# Mutating a nanobody against an Amphi-Trp domain-containing protein

The target, an Amphi-Trp domain-containing protein from Bacillales: MTTKKSTRANIMIDYKQRMSKQEVATFLRTIADKLEQEGKFTLTQGEQTHEVEPSASPLLEVEYQERNGKYKFEIELEWRPNDHKRSLIIE

The starting nanobody, numbered sequentially along its chain: QVQLQESGGGLEQAGDSLRLSCAASGLTDSYDIMGWFRQAPGKEREFVAYIDLEESNRYYTNSVKGRFTISRDNAKNTVYLQMNSLKPEDTAVYYCARGQVLKGGGGLFIVDYWGQGTQVTVSS

Folding the sequences together gives this model.
């Protein structure tokens, strides 16, 4: 039996900044448009460029919570690249 | 609506220079950033350079620093990539891109428009 290890996330983009609602809306709108039109979008931070391409049916998770007066709204898309053949067709 | 048109690609020898142009047309809002990406055969598209409209900041991937220069002509809505000391590994389709830069925290660039690409081939 192999030794158990904790799995650590390989964080490829890490970005945190206060911005106006308008800036957030523009960012989200761009993501939504690219997903609809191309099924993917491209993020660059520093020298790193990542093409984000969800599978044909990613899991959408939405969470809205409050803790001690702090509010958080979270949208997550989760998928596996090799679980569906359609997710391997890249436009 | 927004259209990006690359031009200036071609066949060059190693050590030569080439200048790419990207003209933006159509109904355009102010844009935060324009830049260049490239895709070599069998590889993923990778970032090359960008220029920020407001502060004239320029950023380059390490492999092109000192050889490539990005610039812009505000009057023509055109961005240029001057490519000096070309190497065979610079062979790729070069794409112009426009997008939004979320400043702070190292910045985050999300592309909202792509050009159709122009081929650059560098022979040894």
């Amino acid at each position: 039996m192999t030794t158990k290890k904790s799995t650590r996330a390989n964080i490829m983009i890490d970005y945190k900044q206060r911005m106006s609602k308008q800036e957030v809306a523009t960012f989200l709108r761009t993501i939504a448009d690219k997903l609809e039109q191309e099924g993917k979008f491209t993020l660059t931070q520093g020298e790193q460029t990542h093409e984000v391409e969800p599978s044909a049916s990613p899991l959408l998770e939405v969470e809205y919570q409050e803790r001690n007066g702090k509010y958080k709204f979270e949208i997550e898309l989760e998928w596996r690249p090799n679980d569906h053949k359609r997710s391997l067709i890249i436009e | 609506q927004v259209q990006l048109q690359e031009s200036g690609g071609g066949l060059e020898q190693a050590g030569d220079s080439l200048r790419l142009s990207c003209a933006a047309s159509g109904l355009t809002d102010s844009y935060d950033i324009m830049g260049w990406f490239r895709q070599a055969p069998g590889k993923e598209r990778e970032f090359v350079a960008y220029i920020d409209l407001e502060e004239s900041n320029r950023y380059y991937t390490n492999s092109v620093k000192g050889r490539f220069t990005i610039s812009r002509d505000n009057a023509k809505n055109t961005v240029y990539l001057q490519m000096n000391s070309l190497k065979p590994e610079d062979t790729a389709v070069y794409y112009c891109a426009r997008g939004q830069v979320l400043k702070g925290g190292g910045g985050l660039f999300i592309v909202d428009y792509w050009g159709q690409g122009t081929q650059v081939t560098v022979s040894s």

All structures and binding effects here are model predictions, and experiments might show something different.

## D29→G + V111→T

The binder's D29, in CDR1, has no steady target contact. V111, in CDR3, pairs backbone to backbone with target T42 and packs against it.

This variant is expected to help binding and becomes the parent sequence. G29 has no steady contact either, while T111 keeps the backbone bond without the packing. In the binder's framework, N62 gains a backbone hydrogen bond to target E47, and K65 loses its salt bridge there. Threonine's branched shape suits a strand, but the contacts do not explain the gain.

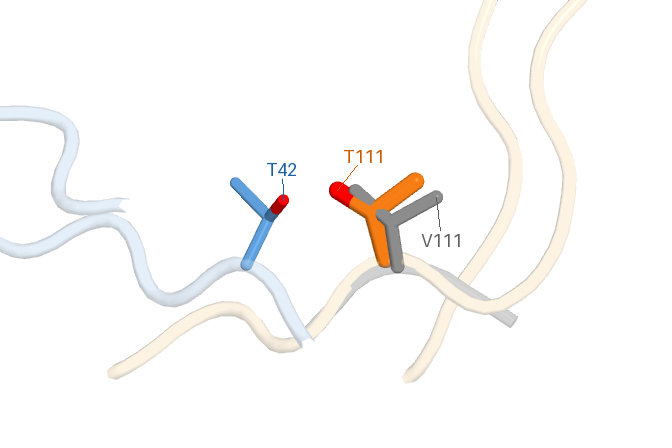
V111→T beside target T42, with the old side chain in gray, the new one in orange and the target in blue. The close-ups each come from a single predicted structure, whose polar contacts are dashed; the text counts only contacts that most of the models share.

## F109→Q + I110→F

These CDR3 neighbors have different jobs. F109 packs on target T44 and shares a backbone hydrogen bond with it, while I110 sits against target F27, T30, I31 and L43.

The pair is expected to hurt badly, so the parent sequence stays. The model cannot place the variant with confidence. A ring at 110 may be too large for the space between the target's helix and strand, although glutamine could also contribute.

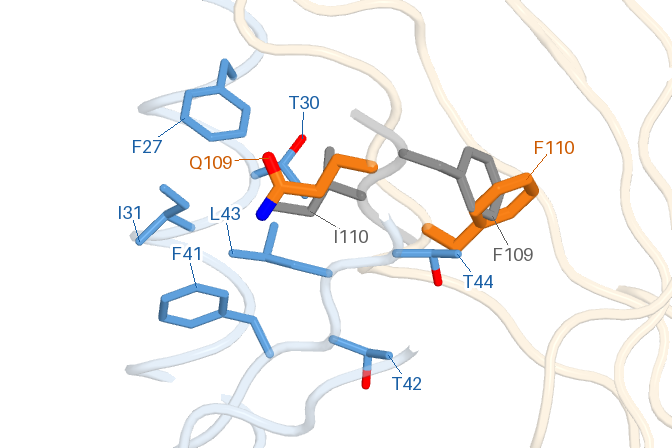
F109→Q + I110→F overlaid on the parent's pose, near target F27, I31, L43 and T44.

## L102→I + L108→F + F109→V

In CDR3, L102 touches target Y15, M19 and F27 and hydrogen-bonds to Y15 through the backbone. L108 contacts target I13, Y15 and F27, and F109 lies on T44.

Together the mutations are expected to hurt severely and are dropped. No reliable binding arrangement emerges. All three residues remain hydrophobic, which suggests that shape matters as well as greasiness.

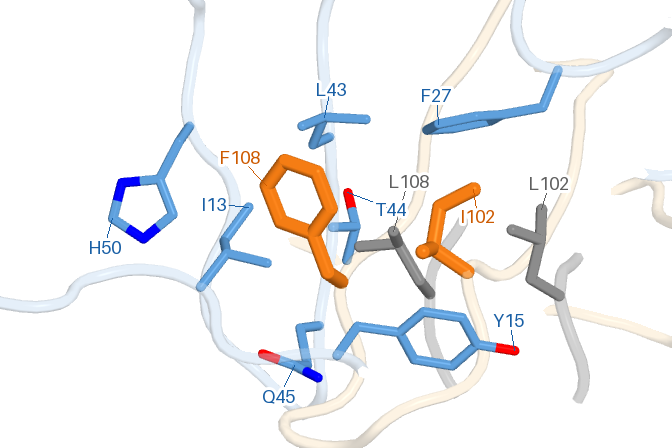
L102→I and L108→F superimposed on the parent's pose, with target I13, Y15, F27 and L43.

## G104→S + I110→V

The binder's G104 only grazes target Y15 and Q17, whereas I110 packs on F27, T30, I31 and L43.

This combination is expected to hurt and is not kept. S104 finds no steady partner, and V110 retains only T30 and L43. Binder L108 also loses target F27, and L102 loses its bond to Y15. Valine is one carbon shorter than isoleucine and probably underfills the site, a loss that a new salt bridge from binder K103 to target E23 apparently cannot offset.

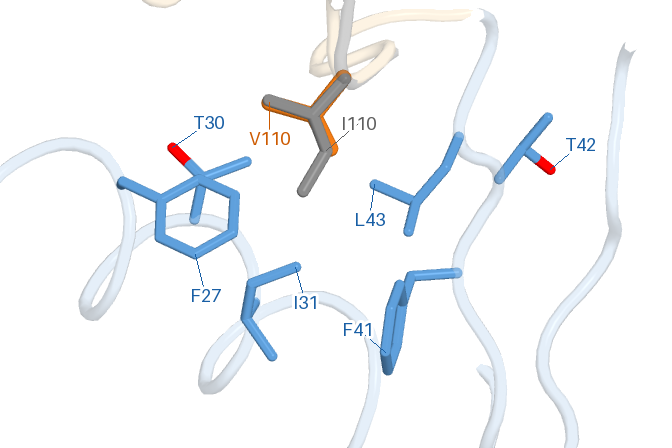
I110→V among target F27, T30, I31 and L43.

## G104→P + G106→V + D112→L

Both CDR3 glycines touch the target lightly, G104 at Y15 and Q17 and G106 at G46. Binder D112 makes a backbone hydrogen bond to target K34.

The variant is expected to hurt greatly and is discarded. Its position on the target is uncertain. Proline may forbid a bend the loop needs, or leucine may be a poor neighbor for the charged K34.

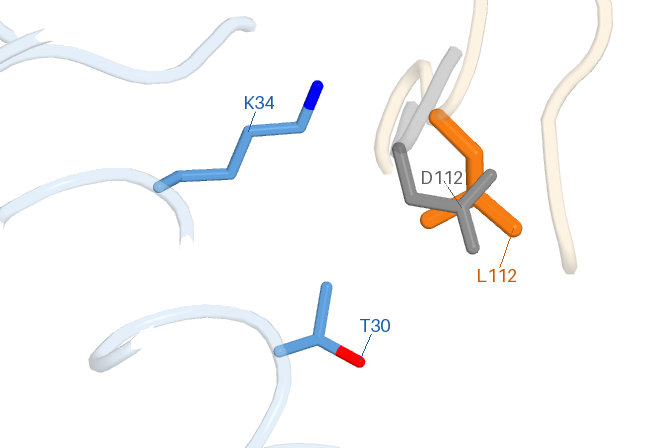
D112→L near target T30 and K34.

## L108→F + F109→L

Here two binder residues trade places: L108, which packs on target I13, Y15 and F27, and F109, which rests on T44.

Despite the unchanged composition, the swap is expected to hurt a great deal, and the parent sequence stands. There is no dependable pose to inspect. Neighboring side chains in an extended chain point opposite ways, so the swap probably moves a bulky ring into the hydrophobic patch that leucine fitted.

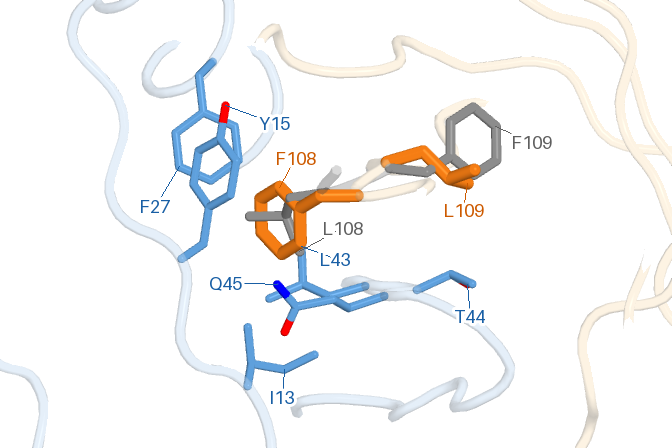
L108→F + F109→L with target I13, Y15, F27 and T44.

## L102→F + F109→W

Both mutations enlarge a binder side chain. L102 lies against target Y15, M19 and F27, and F109 against T44.

The added bulk is expected to hurt, so neither carries forward. Both residues keep their contacts, and F102 also reaches target T26. However, binder Q100 loses target T26 and F27, and framework F47 loses T44. The larger rings may displace their neighbors.

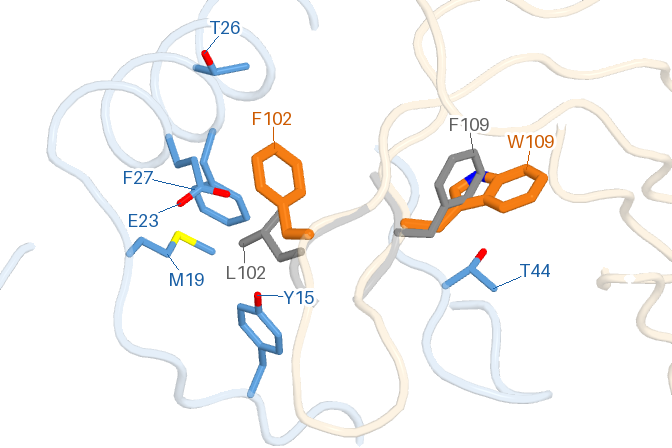
L102→F + F109→W alongside target Y15, M19, T26, F27 and T44.

## G106→V + G107→P + F109→I

Binder G106 brushes target G46, and G107 brushes Y15, T44 and Q45. F109 has its backbone bond and packing at T44.

These mutations are expected to help, and all three enter the parent sequence. V106 packs on target Q45 and makes a backbone hydrogen bond to it. P107 touches only lightly, and I109 preserves the backbone pairing with T44. The gain comes despite lost framework contacts and binder E46 approaching the like-charged target E47.

Replacing two glycines may stiffen the loop in a useful shape, and isoleucine favors strands, but no single mutation can take the credit. G106→V also appeared in a discarded variant, so its companions evidently matter.

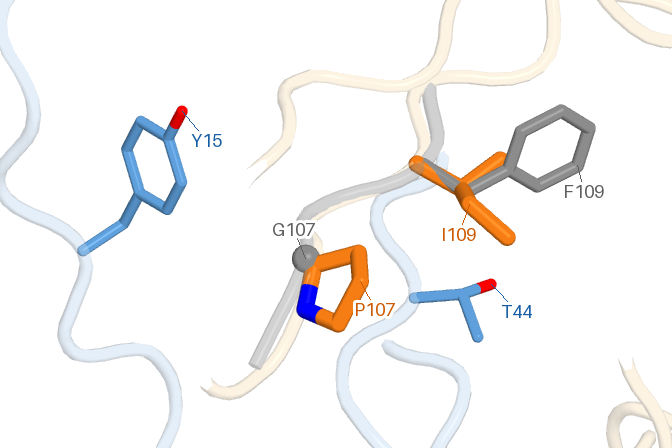
G107→P and F109→I near target Y15 and T44.

## V106→L + T111→D

The binder's V106 packs and hydrogen-bonds at target Q45, and T111 pairs with the backbone of T42.

This pair is expected to hurt considerably and is left behind. Yet L106 keeps both interactions, and D111 keeps its backbone bond while adding packing on T42 and a hydrogen bond to T44. The contacts do not account for the result. Aspartate is a poor strand former and costly to shield from water, which may outweigh an extra bond.

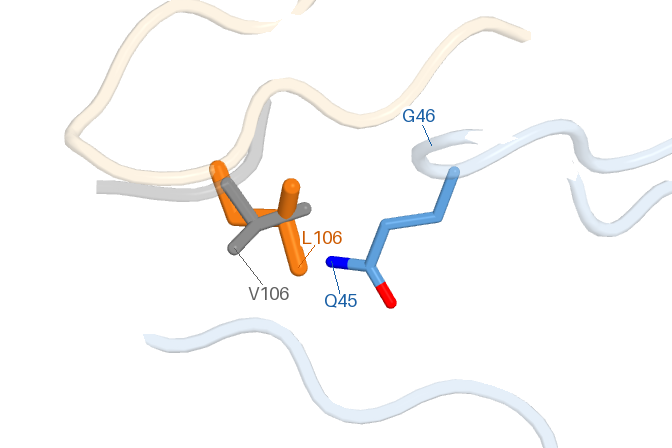
V106→L beside target Q45 and G46.

## G99→L

G99, at the start of the binder's CDR3, has no steady contact with the target.

Leucine here is expected to help, giving a new parent sequence. L99 makes no steady contact either, but the framework shifts: binder F47 regains target T44 as F37 leaves it, N62 hydrogen-bonds to target E47, and E46 no longer crowds that acidic residue. The benefit is probably indirect, perhaps from supporting the base of the loop.

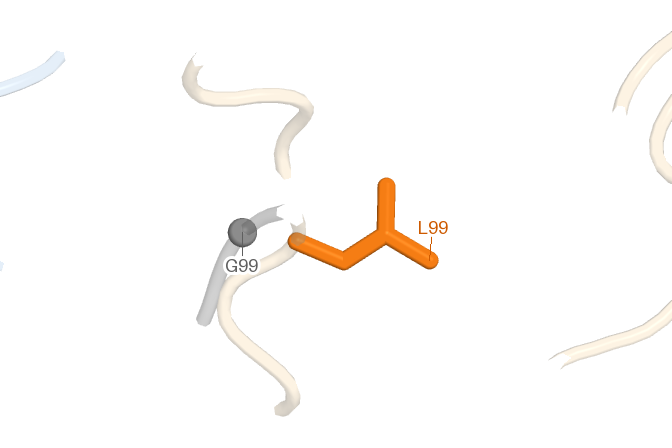
G99→L, with no target residue close enough to be drawn.

## I109→W + I110→Y

In the parent sequence, I109 pairs with and packs on target T44, while I110 contacts F27, T30 and L43.

The two aromatics are expected to hurt sharply and are not adopted. The model settles on no convincing complex. W109 retained a pose in an earlier variant, whereas both variants with a ring at 110 lack one, so suspicion falls mainly on tyrosine.

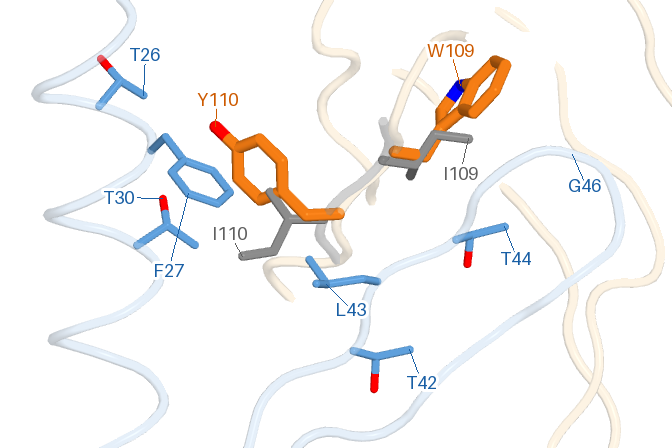
I109→W + I110→Y laid onto the parent's pose, near target F27, T30, L43 and T44.

## L102→S

Binder L102 covers target Y15, M19 and F27. Serine is smaller and polar.

This mutation alone is expected to hurt a lot, so leucine stays. S102 packs only on Y15, and binder L108 loses target I13. The salt bridge from binder K103 to target E23 appears again, but seems a poor substitute for covering a hydrophobic surface.

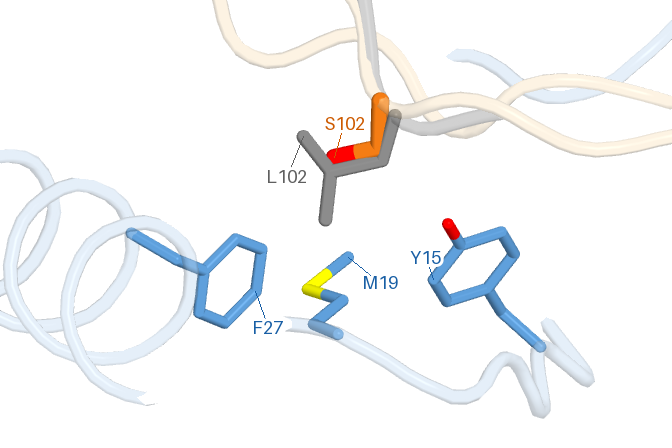
L102→S facing target Y15, M19 and F27.

## L102→G

Glycine removes the binder side chain that lies on target Y15, M19 and F27 altogether.

It is expected to hurt heavily, and the parent sequence is unchanged. G102 only skims Y15 and M19. Binder K103 picks up target R18, M19 and E23, but L108 loses target I13 and I110 loses T30. Together with serine, this suggests that L102 both fills space and steadies the other hydrophobic contacts.

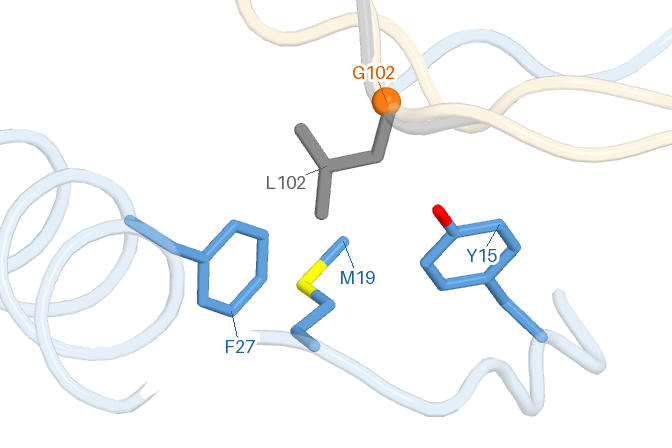
L102→G next to target Y15, M19 and F27.

## V106→Q + P107→D + L108→F

Binder V106 holds target Q45, P107 lightly touches T44 through G46, and L108 packs on I13, Y15, F27 and L43.

The trio is expected to hurt substantially and is set aside. Q106 packs on Q45 and G46 without the backbone bond, D107 still touches lightly, and F108 keeps leucine's partners. Losing proline's rigidity or accommodating the ring could each disturb the turn.

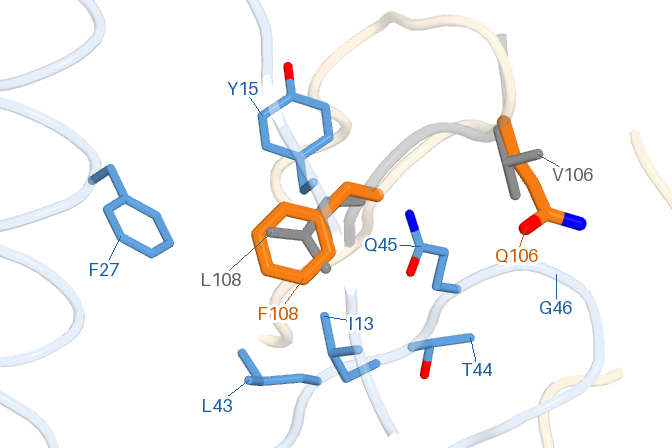
V106→Q and L108→F with target I13, Y15, F27, Q45 and G46.

## G105→D + I110→V + D112→N

The binder's G105 grazes target Q17, I110 packs on F27, T30 and L43, and D112 has a backbone bond to K34.

This variant is expected to hurt, so it does not replace the parent sequence. D105 has no steady contact, and N112 adds a hydrogen bond to T30 but gives up the negative charge near K34. V110 loses T30, while binder L108 loses target F27 and L43. Both V110 variants thus loosen L108, hinting that the two positions pack as a unit.

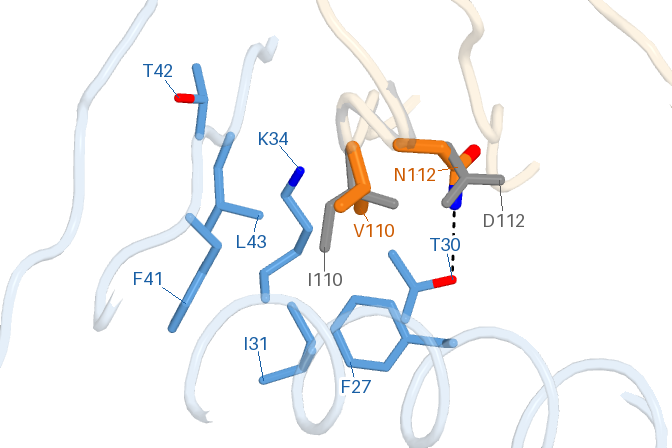
I110→V and D112→N near target F27, T30, K34 and L43.

## L108→F + Y113→F

Binder L108 sits among target I13, Y15, F27 and L43. Y113, at the end of CDR3, makes only glancing contact with target K34.

The two phenylalanines are expected to hurt and are not retained. F113 remains peripheral. F108 adds target Q45 to its contacts, but binder V106 loses its backbone bond to that residue. The ring may push the turn out of place, though the missing hydroxyl at 113 could also matter.

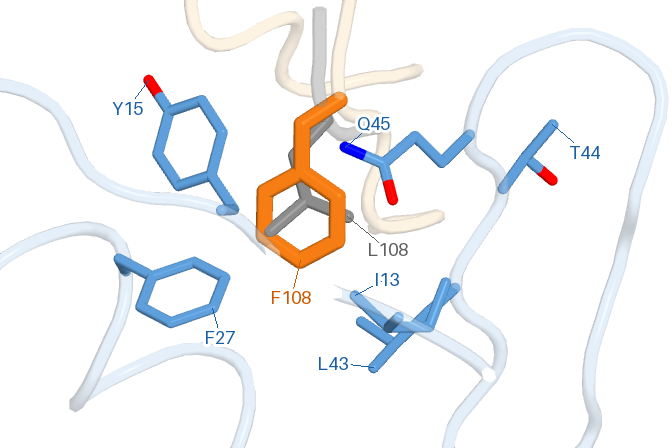
L108→F surrounded by target I13, Y15, F27, L43 and Q45.

## L108→Y

This time the binder's L108, packed on target I13, Y15, F27 and L43, changes alone.

Tyrosine is expected to hurt severely, and leucine is kept. The model finds no trustworthy placement. A ring probably fits poorly here, as the F108 variants suggest, and burying a hydroxyl among hydrophobic residues would add a further cost.

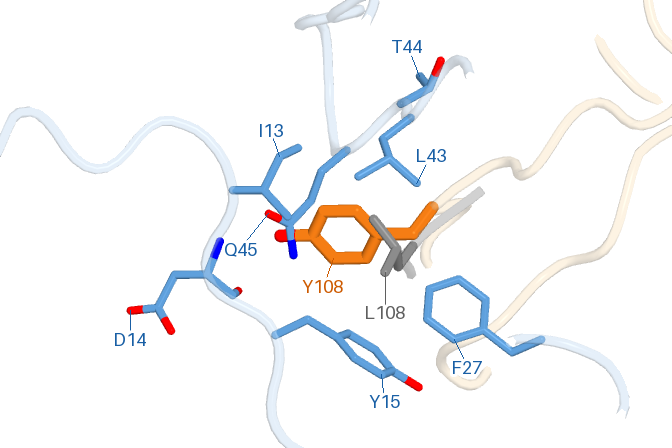
L108→Y overlaid on the parent's pose, with target I13, Y15, F27 and L43.

## What this target wants from a binder

The best design carries D29→G + G99→L + G106→V + G107→P + F109→I + V111→T: QVQLQESGGGLEQAGDSLRLSCAASGLTGSYDIMGWFRQAPGKEREFVAYIDLEESNRYYTNSVKGRFTISRDNAKNTVYLQMNSLKPEDTAVYYCARLQVLKGGVPLIITDYWGQGTQVTVSS

It is expected to bind much better than the starting nanobody, although confidence in the predicted interface is moderate.

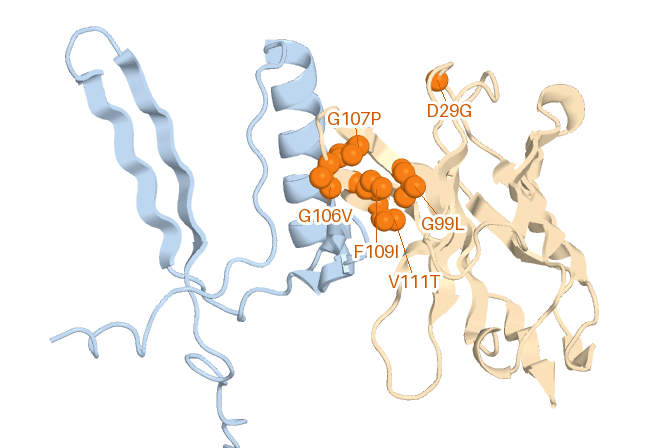
The whole final complex, with the target in pale blue, the binder in pale orange and the side chains that differ from the start as orange spheres.

The predictions favor three aliphatic CDR3 anchors around target F27. Binder L102 also covers target Y15 and M19, L108 meets I13, Y15 and L43, and I110 meets T30 and L43. Every variant altering one of these is expected to hurt, although only 102 and 108 were mutated alone.

They also favor backbone pairing with the target's strand, from binder I109 to T44 and T111 to T42, with V106 holding Q45. Branched side chains at these positions, proline at 107 and leucine at 99 plausibly support the loop's shape. Around this core, binder D112 bonds to target K34, framework F37, F47 and W114 pack on target threonines, and T61 and N62 hydrogen-bond to target E47.

The changes to avoid, by these predictions, are rings at binder positions 108 and 110, small residues at 102, and probably valine at 110. Extra polar contacts do not appear to compensate for a poorer hydrophobic fit.